Student: How does an antibody grip a mostly helical surface where greasy side chains lie among charged ones? The target is a DUF910 family protein: MKNFYDVQQLLKRFGHFLYMGDRMLDMEMMETEIKELYLSGLITKEEMHEALLVIRNEMVQEKKKRMKSRGLK

The starting antibody Fv, numbered sequentially along each chain, is: VH: QVQLVQSGAEVKKPGASVKVSCKASGYLSPSAFNHWVRQAPGQGLEWMGRIKIYDGETKYAPRLQDRVTMTRDTSTSTVYMELSSLRSEDTAVYYCARLQLENDIIKNYWGQGTTVTVSS VL: DVVMTQSPLSLPVTLGQPASISCKSSQSFLRSNGNTNLNWFQQRPGQSPRRLIYEVSKRDSGVPDRFSGSGSGTDFTLKISRVEAEDVGVYYCMQKLQGSLTFGQGTRLEIK

Predicted complex (target, then binder):
């Protein structure tokens, strides 16, 4: 689990993908889905941790991008 | 500290239905599964099914699929298991069990059990 | 379907002596490091099950260190280094598989 694409492919493998039209909301849903995969015994604890870190890093980048779009200097 | 409190003991006749409730309190994660497990007198544990708290999706044991229904009420933090067309072999203690994440560890909480007796 | 098979099913033990319980899975579900949902439960007479061990070998909170778990692949073991009177009960292995819980048939531990 190295990047956001890998997490997306993992979720696709188990049929878990929702498009809500807002990238932050999509990523919050992805965290929930990853936790549910772990609770179901379909991924390991390490796989869950790696995926959550990747998603959370992507959320940080999205927040930075939204702040730049607002023109903060 | 999660606590699970189940509804009281039931005595039923063959052919009837029973609905057992399980109310959760304490720190409740929305990313949680509630399982139902039963135990006939002197026997081992039998998994009946589970319900995902987030969306209500269910999965049932194949042997019980035609007779079991699990639902949840998020406003009261309560899950329900209903078993229809009861037979004497359904006499058992019925447990609810909740799995949820706390500090990256799957925590496992059990209700006190509900005795269901099916007799003619 | 996956079957979890425990042995022995009945285990009389002298107080202070060690006890060992085997659990075998009909299929291996280990794919990678840290990689199995193998658990051990204790059920004392008249009580709900209580988890003792998770992730093969990790003791749950409040579980005495005389309990230990080990194993890999399809073969798992619960050990009690010195059996105490309070250890009387039935012990179950359990694996989370594809959203289901699969239990072994149980091992009844009794004091001789």
């Amino acid at each position: 689990m190295k990047n956001f694409y890998d997490v997306q492919q993992l979720l696709k493998r188990f049929g878990h993908f929702l498009y809500m039209g807002d990238r932050m909301l999509d990523m919050e849903m992805m965290e929930t889905e990853i936790k549910e995969l772990y609770l179901s015994g379909l991924i390991t604890k390490e796989e869950m941790h790696e995926a959550l870190l990747v998603i959370r890093n992507e959320m940080v980048q999205e927040k930075k991008k939204r702040m730049k779009s607002r023109g903060l200097k | 500290q999660v606590q699970l409190v189940q509804s009281g003991a039931e005595v039923k006749k063959p052919g009837a239905s029973v609905k057992v409730s399980c109310k959760a309190s304490g720190y409740l994660s929305p990313s949680a599964f509630n399982h139902w497990v039963r135990q006939a007198p002197g026997q081992g544990l039998e998994w009946m099914g589970r319900i995902k708290i987030y969306d209500g999706e269910t999965k049932y044991a194949p042997r019980l699929q035609d007779r079991v229904t699990m639902t949840r009420d998020t406003s009261t933090s309560t899950v329900y298991m209903e078993l229809s067309s009861l037979r004497s072999e359904d006499t058992a203690v019925y447990y609810c069990a909740r799995l949820q994440l706390e500090n990256d560890i799957i925590k496992n909480y059990w209700g006190q059990g509900t005795t269901v007796t099916v007799s003619s | 379907d996956v079957v979890m098979t425990q042995s022995p099913l009945s285990l009389p033990v002298t107080l202070g002596q060690p006890a060992s319980i085997s659990c075998k899975s009909s299929q291996s579900f280990l794919r990678s490091n840290g990689n199995t949902n193998l658990n051990w439960f204790q059920q004392r007479p008249g009580q709900s099950p209580r988890r003792l061990i998770y992730e093969v070998s990790k003791r749950d909170s409040g579980v005495p260190d005389r309990f230990s778990g080990s194993g890999s692949g399809t073969d798992f073991t619960l050990k009690i280094s010195r059996v105490e009177a309070e250890d009387v009960g039935v012990y179950y292995c359990m694996q989370k598989l594809q959203g289901s819980l699969t239990f072994g048939q149980g091992t009844r531990l009794e004091i001789k």

Tutor: It has to cover the greasy parts while accommodating the charges. All structures and outcomes here are computed, not measured. Antibody residues are marked heavy or light; the rest are the target's.

Student: Heavy Ile106 rests against Tyr38 and Leu39. If phenylalanine in its place were the only mutation, would binding stay the same?

Tutor: No, predicted binding decreases, so the start remains the running best. No reliable pose emerges, but the ring may be too bulky.

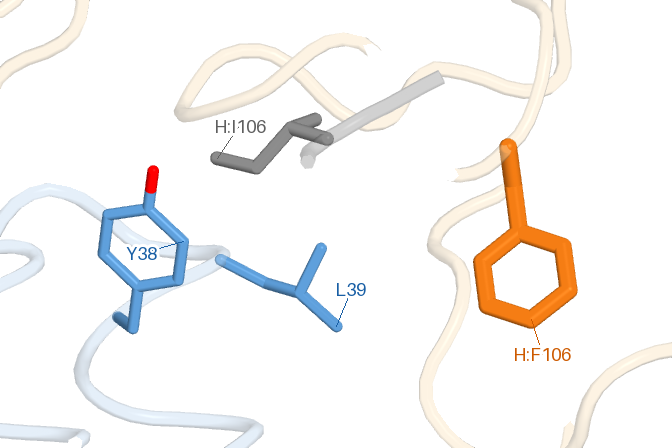
Phenylalanine (orange) in place of heavy Ile106 (gray), overlaid on the earlier pose beside the target's Tyr38 and Leu39 (blue). In every panel, a dashed line is a polar contact in that particular model; the description keeps to bonds found in a majority of the models.

Student: Heavy Asp104 hydrogen-bonds with Lys45 and His49. Imagine asparagine there. How does affinity compare?

Tutor: Predicted affinity is comparable, so aspartate stays. Asparagine trades those bonds for contact with Met48, which heavy Leu101 loses.

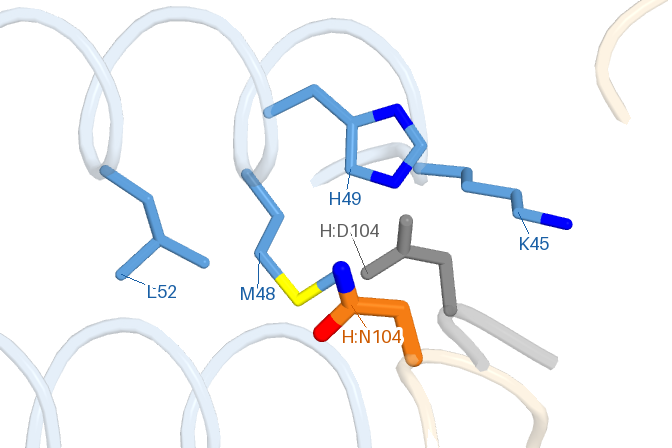
Asparagine in place of heavy Asp104, near Lys45, Met48 and His49.

Student: The next step puts arginine in place of both heavy Asp104 and heavy Lys52, which salt-bridges Glu36, and aspartate in place of light Ser32, which grazes Thr44. True or false: this favors binding.

Tutor: False; it is predicted to disfavor binding. Arginine at heavy 104 might repel Lys45, but the pose is uncertain and no mutation is isolated.

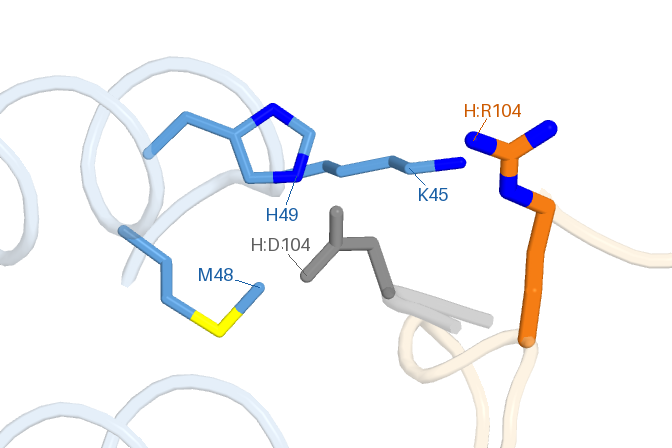
Arginine in place of heavy Asp104, overlaid near Lys45, Met48 and His49.

Student: Heavy Leu101, in CDR-H3, touches Lys35, Tyr38, Leu39 and Met48. With valine instead, would binding stay the same?

Tutor: No, predicted binding increases, making this the running best. Valine touches the same residues, so its contacts don't explain the gain, though light Gln98 adds a backbone hydrogen bond with Ser40.

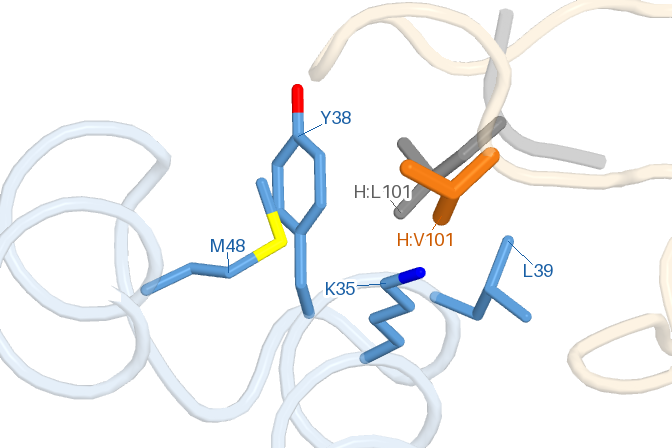
Valine in place of heavy Leu101, near Lys35, Tyr38, Leu39 and Met48.

Student: Imagine glutamine in place of heavy Lys52, leucine in place of light Glu55 and tyrosine in place of light Leu97. The originals respectively pair with Glu36, hydrogen-bond to Tyr38 and brush Ser40. How does affinity compare?

Tutor: It is predicted to be far lower, with no dependable pose. Removing two polar partners is a plausible cause.

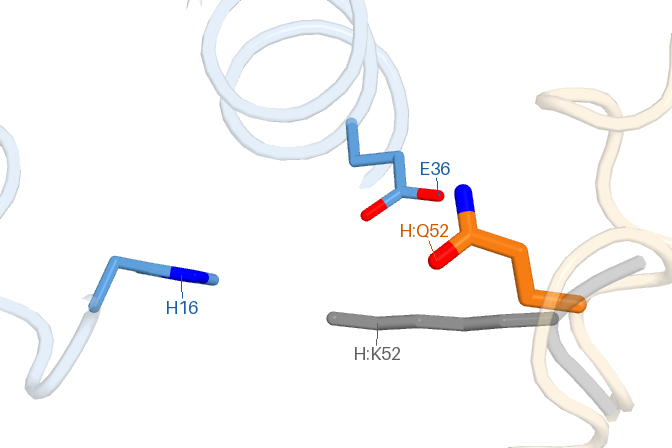
Glutamine in place of heavy Lys52, overlaid near His16 and Glu36.

Student: Take tryptophan in place of heavy Val101, isoleucine in place of heavy Ser31, which touches Lys35, and arginine in place of heavy Tyr54, which touches Met29 and Thr32. True or false: binding benefits.

Tutor: True, as modelled, and all three join the running best. Tryptophan keeps valine's contacts and hydrogen-bonds to the Lys35 backbone, isoleucine adds Thr32, and arginine salt-bridges Glu33 and Glu36. Fuller packing and complementary charge may both help, but the credit can't be divided.

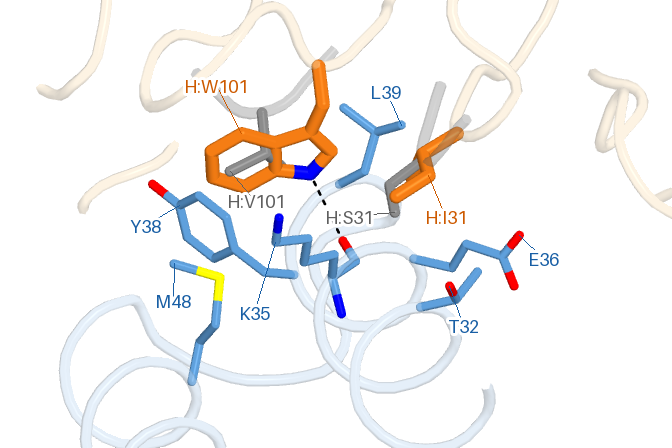
Tryptophan in place of heavy Val101 and isoleucine in place of heavy Ser31, near Thr32, Lys35, Tyr38 and Leu39.

Student: Would binding stay the same with leucine in place of heavy Ile31, glutamine in place of heavy Arg54, and leucine in place of light Asn33, which grazes Thr44?

Tutor: No, predicted binding falls sharply. Heavy Leu31 keeps isoleucine's contacts and adds Glu36, light Leu33 has no steady partner, and glutamine only brushes Thr32 and Glu36. The lost salt bridges are a likely, though unisolated, cause.

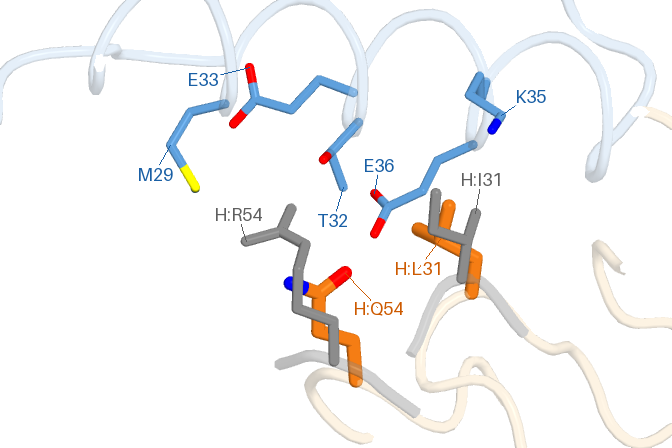
Leucine in place of heavy Ile31 and glutamine in place of heavy Arg54, near Thr32, Glu33 and Glu36.

Student: Light Thr36 has no stable contact, light Asn37 skims Tyr38 and Gly41, and light Lys58 sits near the like-charged Lys45. Imagine tyrosine, isoleucine and tyrosine there, respectively. How does affinity compare?

Tutor: Computed affinity is roughly unchanged, and none is kept. Isoleucine meets Gly41 and the like-charge pairing disappears, but light Gly99 loses its backbone bond with Ser40, perhaps offsetting that.

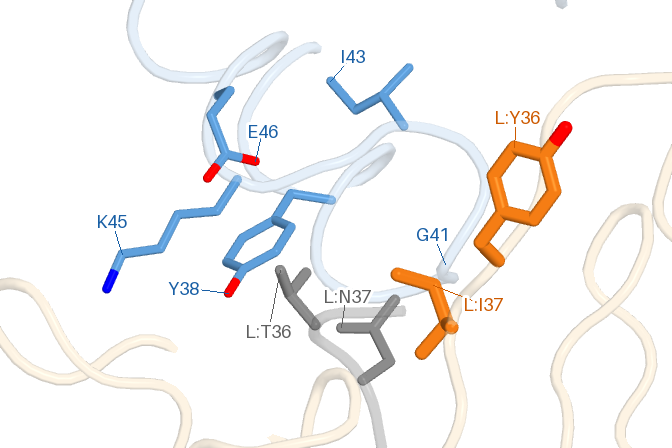
Isoleucine in place of light Asn37 and tyrosine in place of light Thr36, near Tyr38, Gly41 and Lys45.

Student: True or false: serine in place of light Asn37, alone, favors binding.

Tutor: False; predicted binding is essentially unaffected. Serine makes no lasting contact, suggesting asparagine's faint ones matter little.

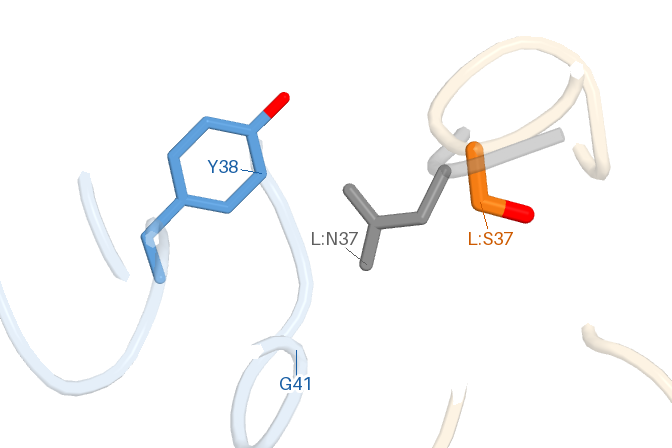
Serine in place of light Asn37, near Tyr38 and Gly41.

Student: Heavy Phe33 lies against Glu36, Leu39 and Ser40. With leucine instead, would binding stay the same?

Tutor: Yes, approximately, in the prediction, and phenylalanine stays. Leucine gives up Glu36 but still covers Leu39 and Ser40, which may suffice.

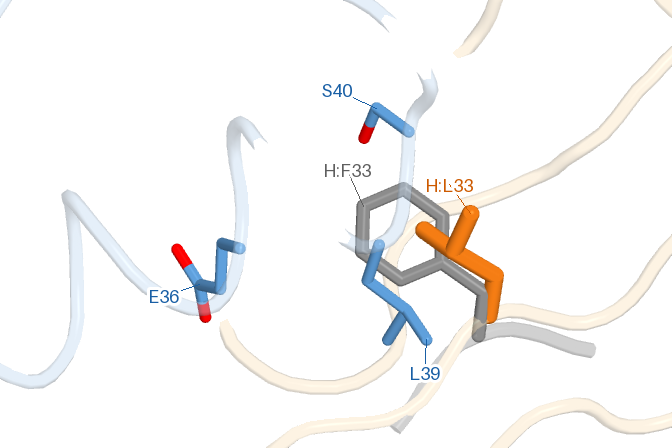
Leucine in place of heavy Phe33, near Glu36, Leu39 and Ser40.

Student: Imagine glutamine in place of heavy Ile106, against Tyr38 and Leu39. How does affinity compare?

Tutor: Expected affinity is far lower, without a trustworthy pose. Since phenylalanine also loses, this spot seems to need both hydrophobicity and a compact shape.

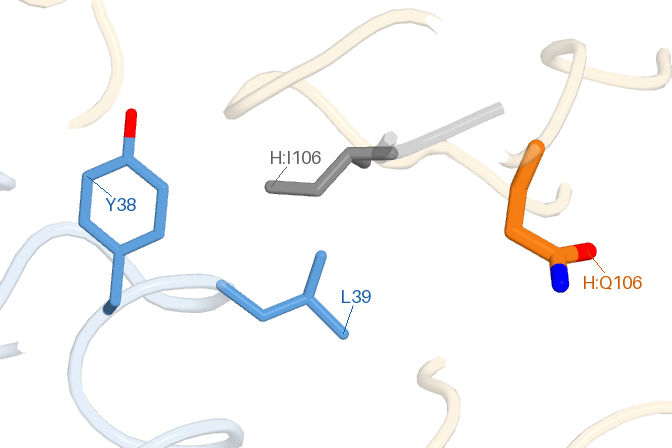
Glutamine in place of heavy Ile106, overlaid near Tyr38 and Leu39.

Student: True or false: tryptophan in place of light Asn37, beside Tyr38 and Gly41, favors binding.

Tutor: False; modelled binding holds level, so asparagine stays. The ring reaches Gly41, Ile43 and Thr44, but covering this stretch apparently earns little.

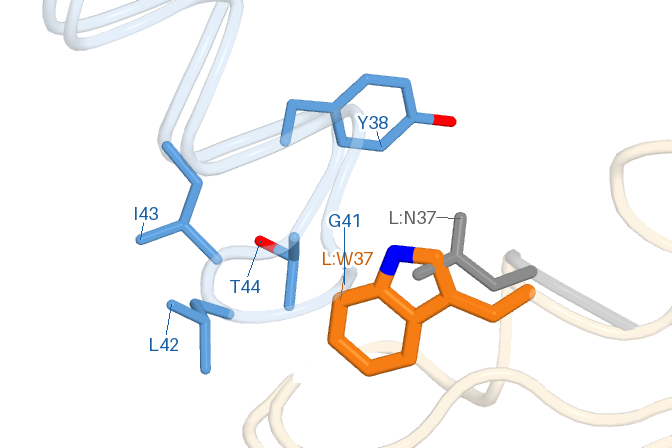
Tryptophan in place of light Asn37, near Gly41, Ile43 and Thr44.

Student: With aspartate in place of light Thr36, which lacks a steady partner, would binding stay the same?

Tutor: Yes, the prediction is similar, and threonine remains. Aspartate touches Lys45 and hydrogen-bonds to its backbone, perhaps only repaying the cost of shedding water.

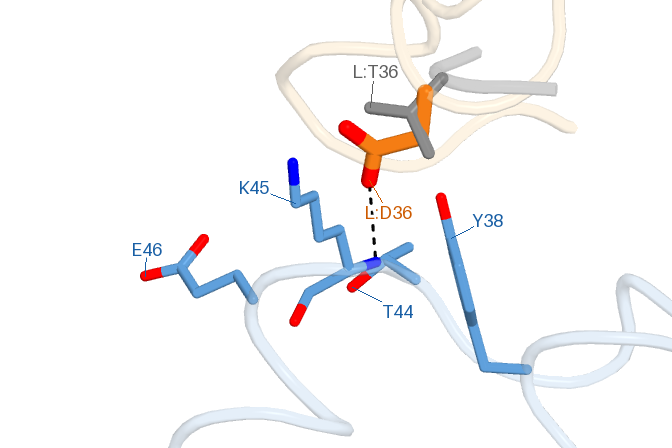
Aspartate in place of light Thr36, near Thr44, Lys45 and Glu46.

Student: Light Gly99 bonds backbone to backbone with Ser40. Imagine glutamate there. How does affinity compare?

Tutor: Predicted affinity is comparable, so glycine stays. Glutamate leans on Ser40 and Leu42 and preserves the bond, which needs no particular side chain.

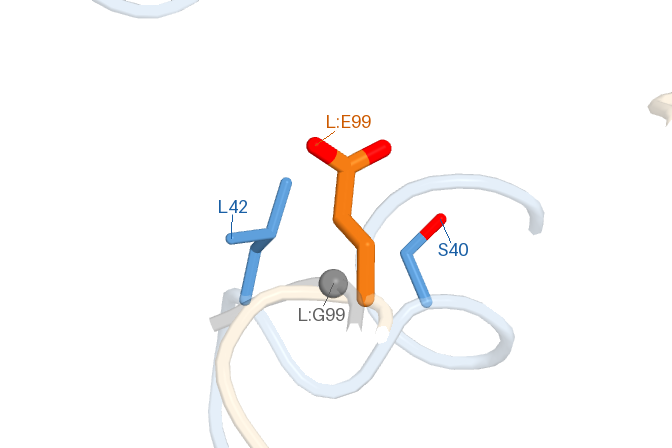
Glutamate in place of light Gly99, near Ser40 and Leu42.

Student: True or false: histidine in place of light Asn33, which skims Thr44, favors binding.

Tutor: False; computed binding is about the same. Histidine likewise only grazes Thr44.

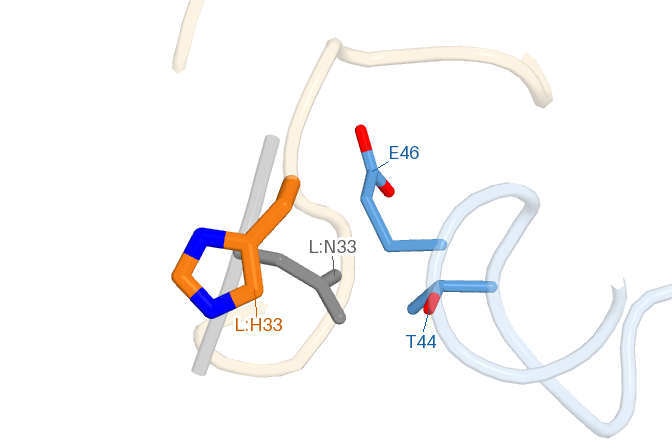
Histidine in place of light Asn33, near Thr44 and Glu46.

Student: And with glycine in place of light Asn33, would binding stay the same?

Tutor: Yes, as predicted, leaving the running best unchanged. The faint Thr44 contact persists, so the side chain seems dispensable.

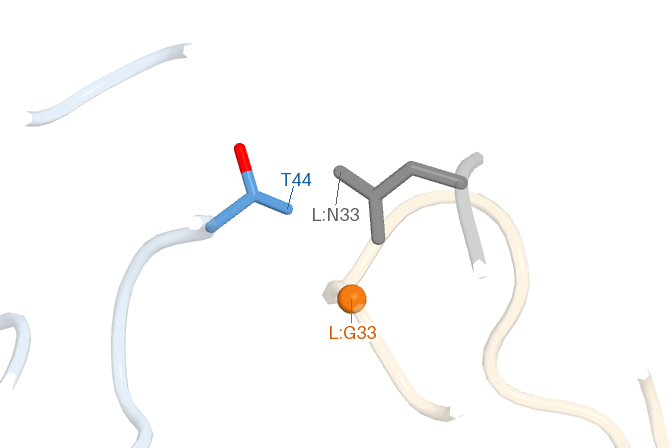
Glycine in place of light Asn33, near Thr44, with the earlier binder overlaid.

Student: Light Lys96, in CDR-L3, hydrogen-bonds to the Leu39 backbone. Imagine leucine there for this step. How does affinity compare?

Tutor: Predicted affinity is higher, and leucine is kept. It nestles against Ser40 and Gly41, while heavy Asp104 gains a salt bridge with Lys45 and hydrogen bonds with Lys45 and His49. An uncharged side chain may be cheaper to bury here.

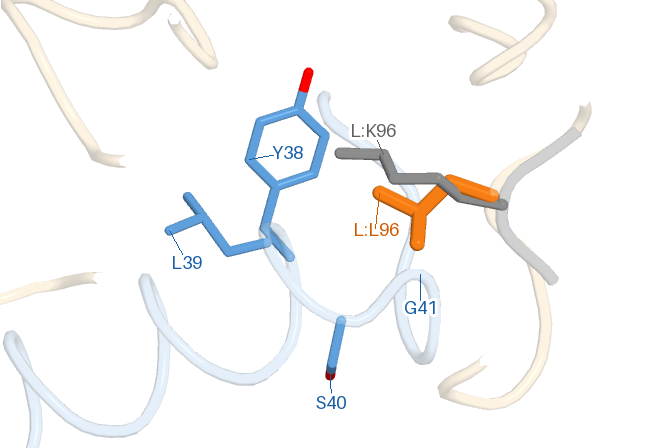
Leucine in place of light Lys96, near Leu39, Ser40 and Gly41.

Student: Which design ranks highest overall?

Tutor: The one carrying heavy Ile31, heavy Arg54, heavy Trp101 and light Leu96, predicted to bind far better than the start: VH: QVQLVQSGAEVKKPGASVKVSCKASGYLSPIAFNHWVRQAPGQGLEWMGRIKIRDGETKYAPRLQDRVTMTRDTSTSTVYMELSSLRSEDTAVYYCARLQWENDIIKNYWGQGTTVTVSS VL: DVVMTQSPLSLPVTLGQPASISCKSSQSFLRSNGNTNLNWFQQRPGQSPRRLIYEVSKRDSGVPDRFSGSGSGTDFTLKISRVEAEDVGVYYCMQLLQGSLTFGQGTRLEIK

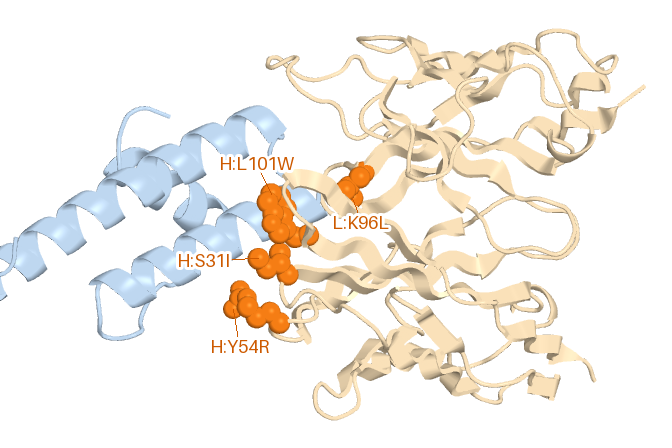
The whole complex, target pale blue and binder pale orange, with side chains that differ from the start as orange spheres.

Student: So what does this target want?

Tutor: The predictions favor a hydrophobic center around Tyr38 and Leu39: compact isoleucine at heavy 106, phenylalanine or leucine at heavy 33, and valine or tryptophan at heavy 101. Heavy Ile31 and light Leu96 extend the packing, though heavy positions 31, 54 and 101 acquire their final residues only as a group.

Around that center they favor complementary charges, with heavy Lys52 and heavy Arg54 facing Glu36, and light Glu55 and heavy Asp104 facing Lys45, although asparagine is tolerated at heavy 104 in the starting design. Light positions 33, 36, 37 and 99 accept changes without clear gain. The predictions argue against an aromatic or polar residue at heavy 106, and against combinations that strip away the charged partners.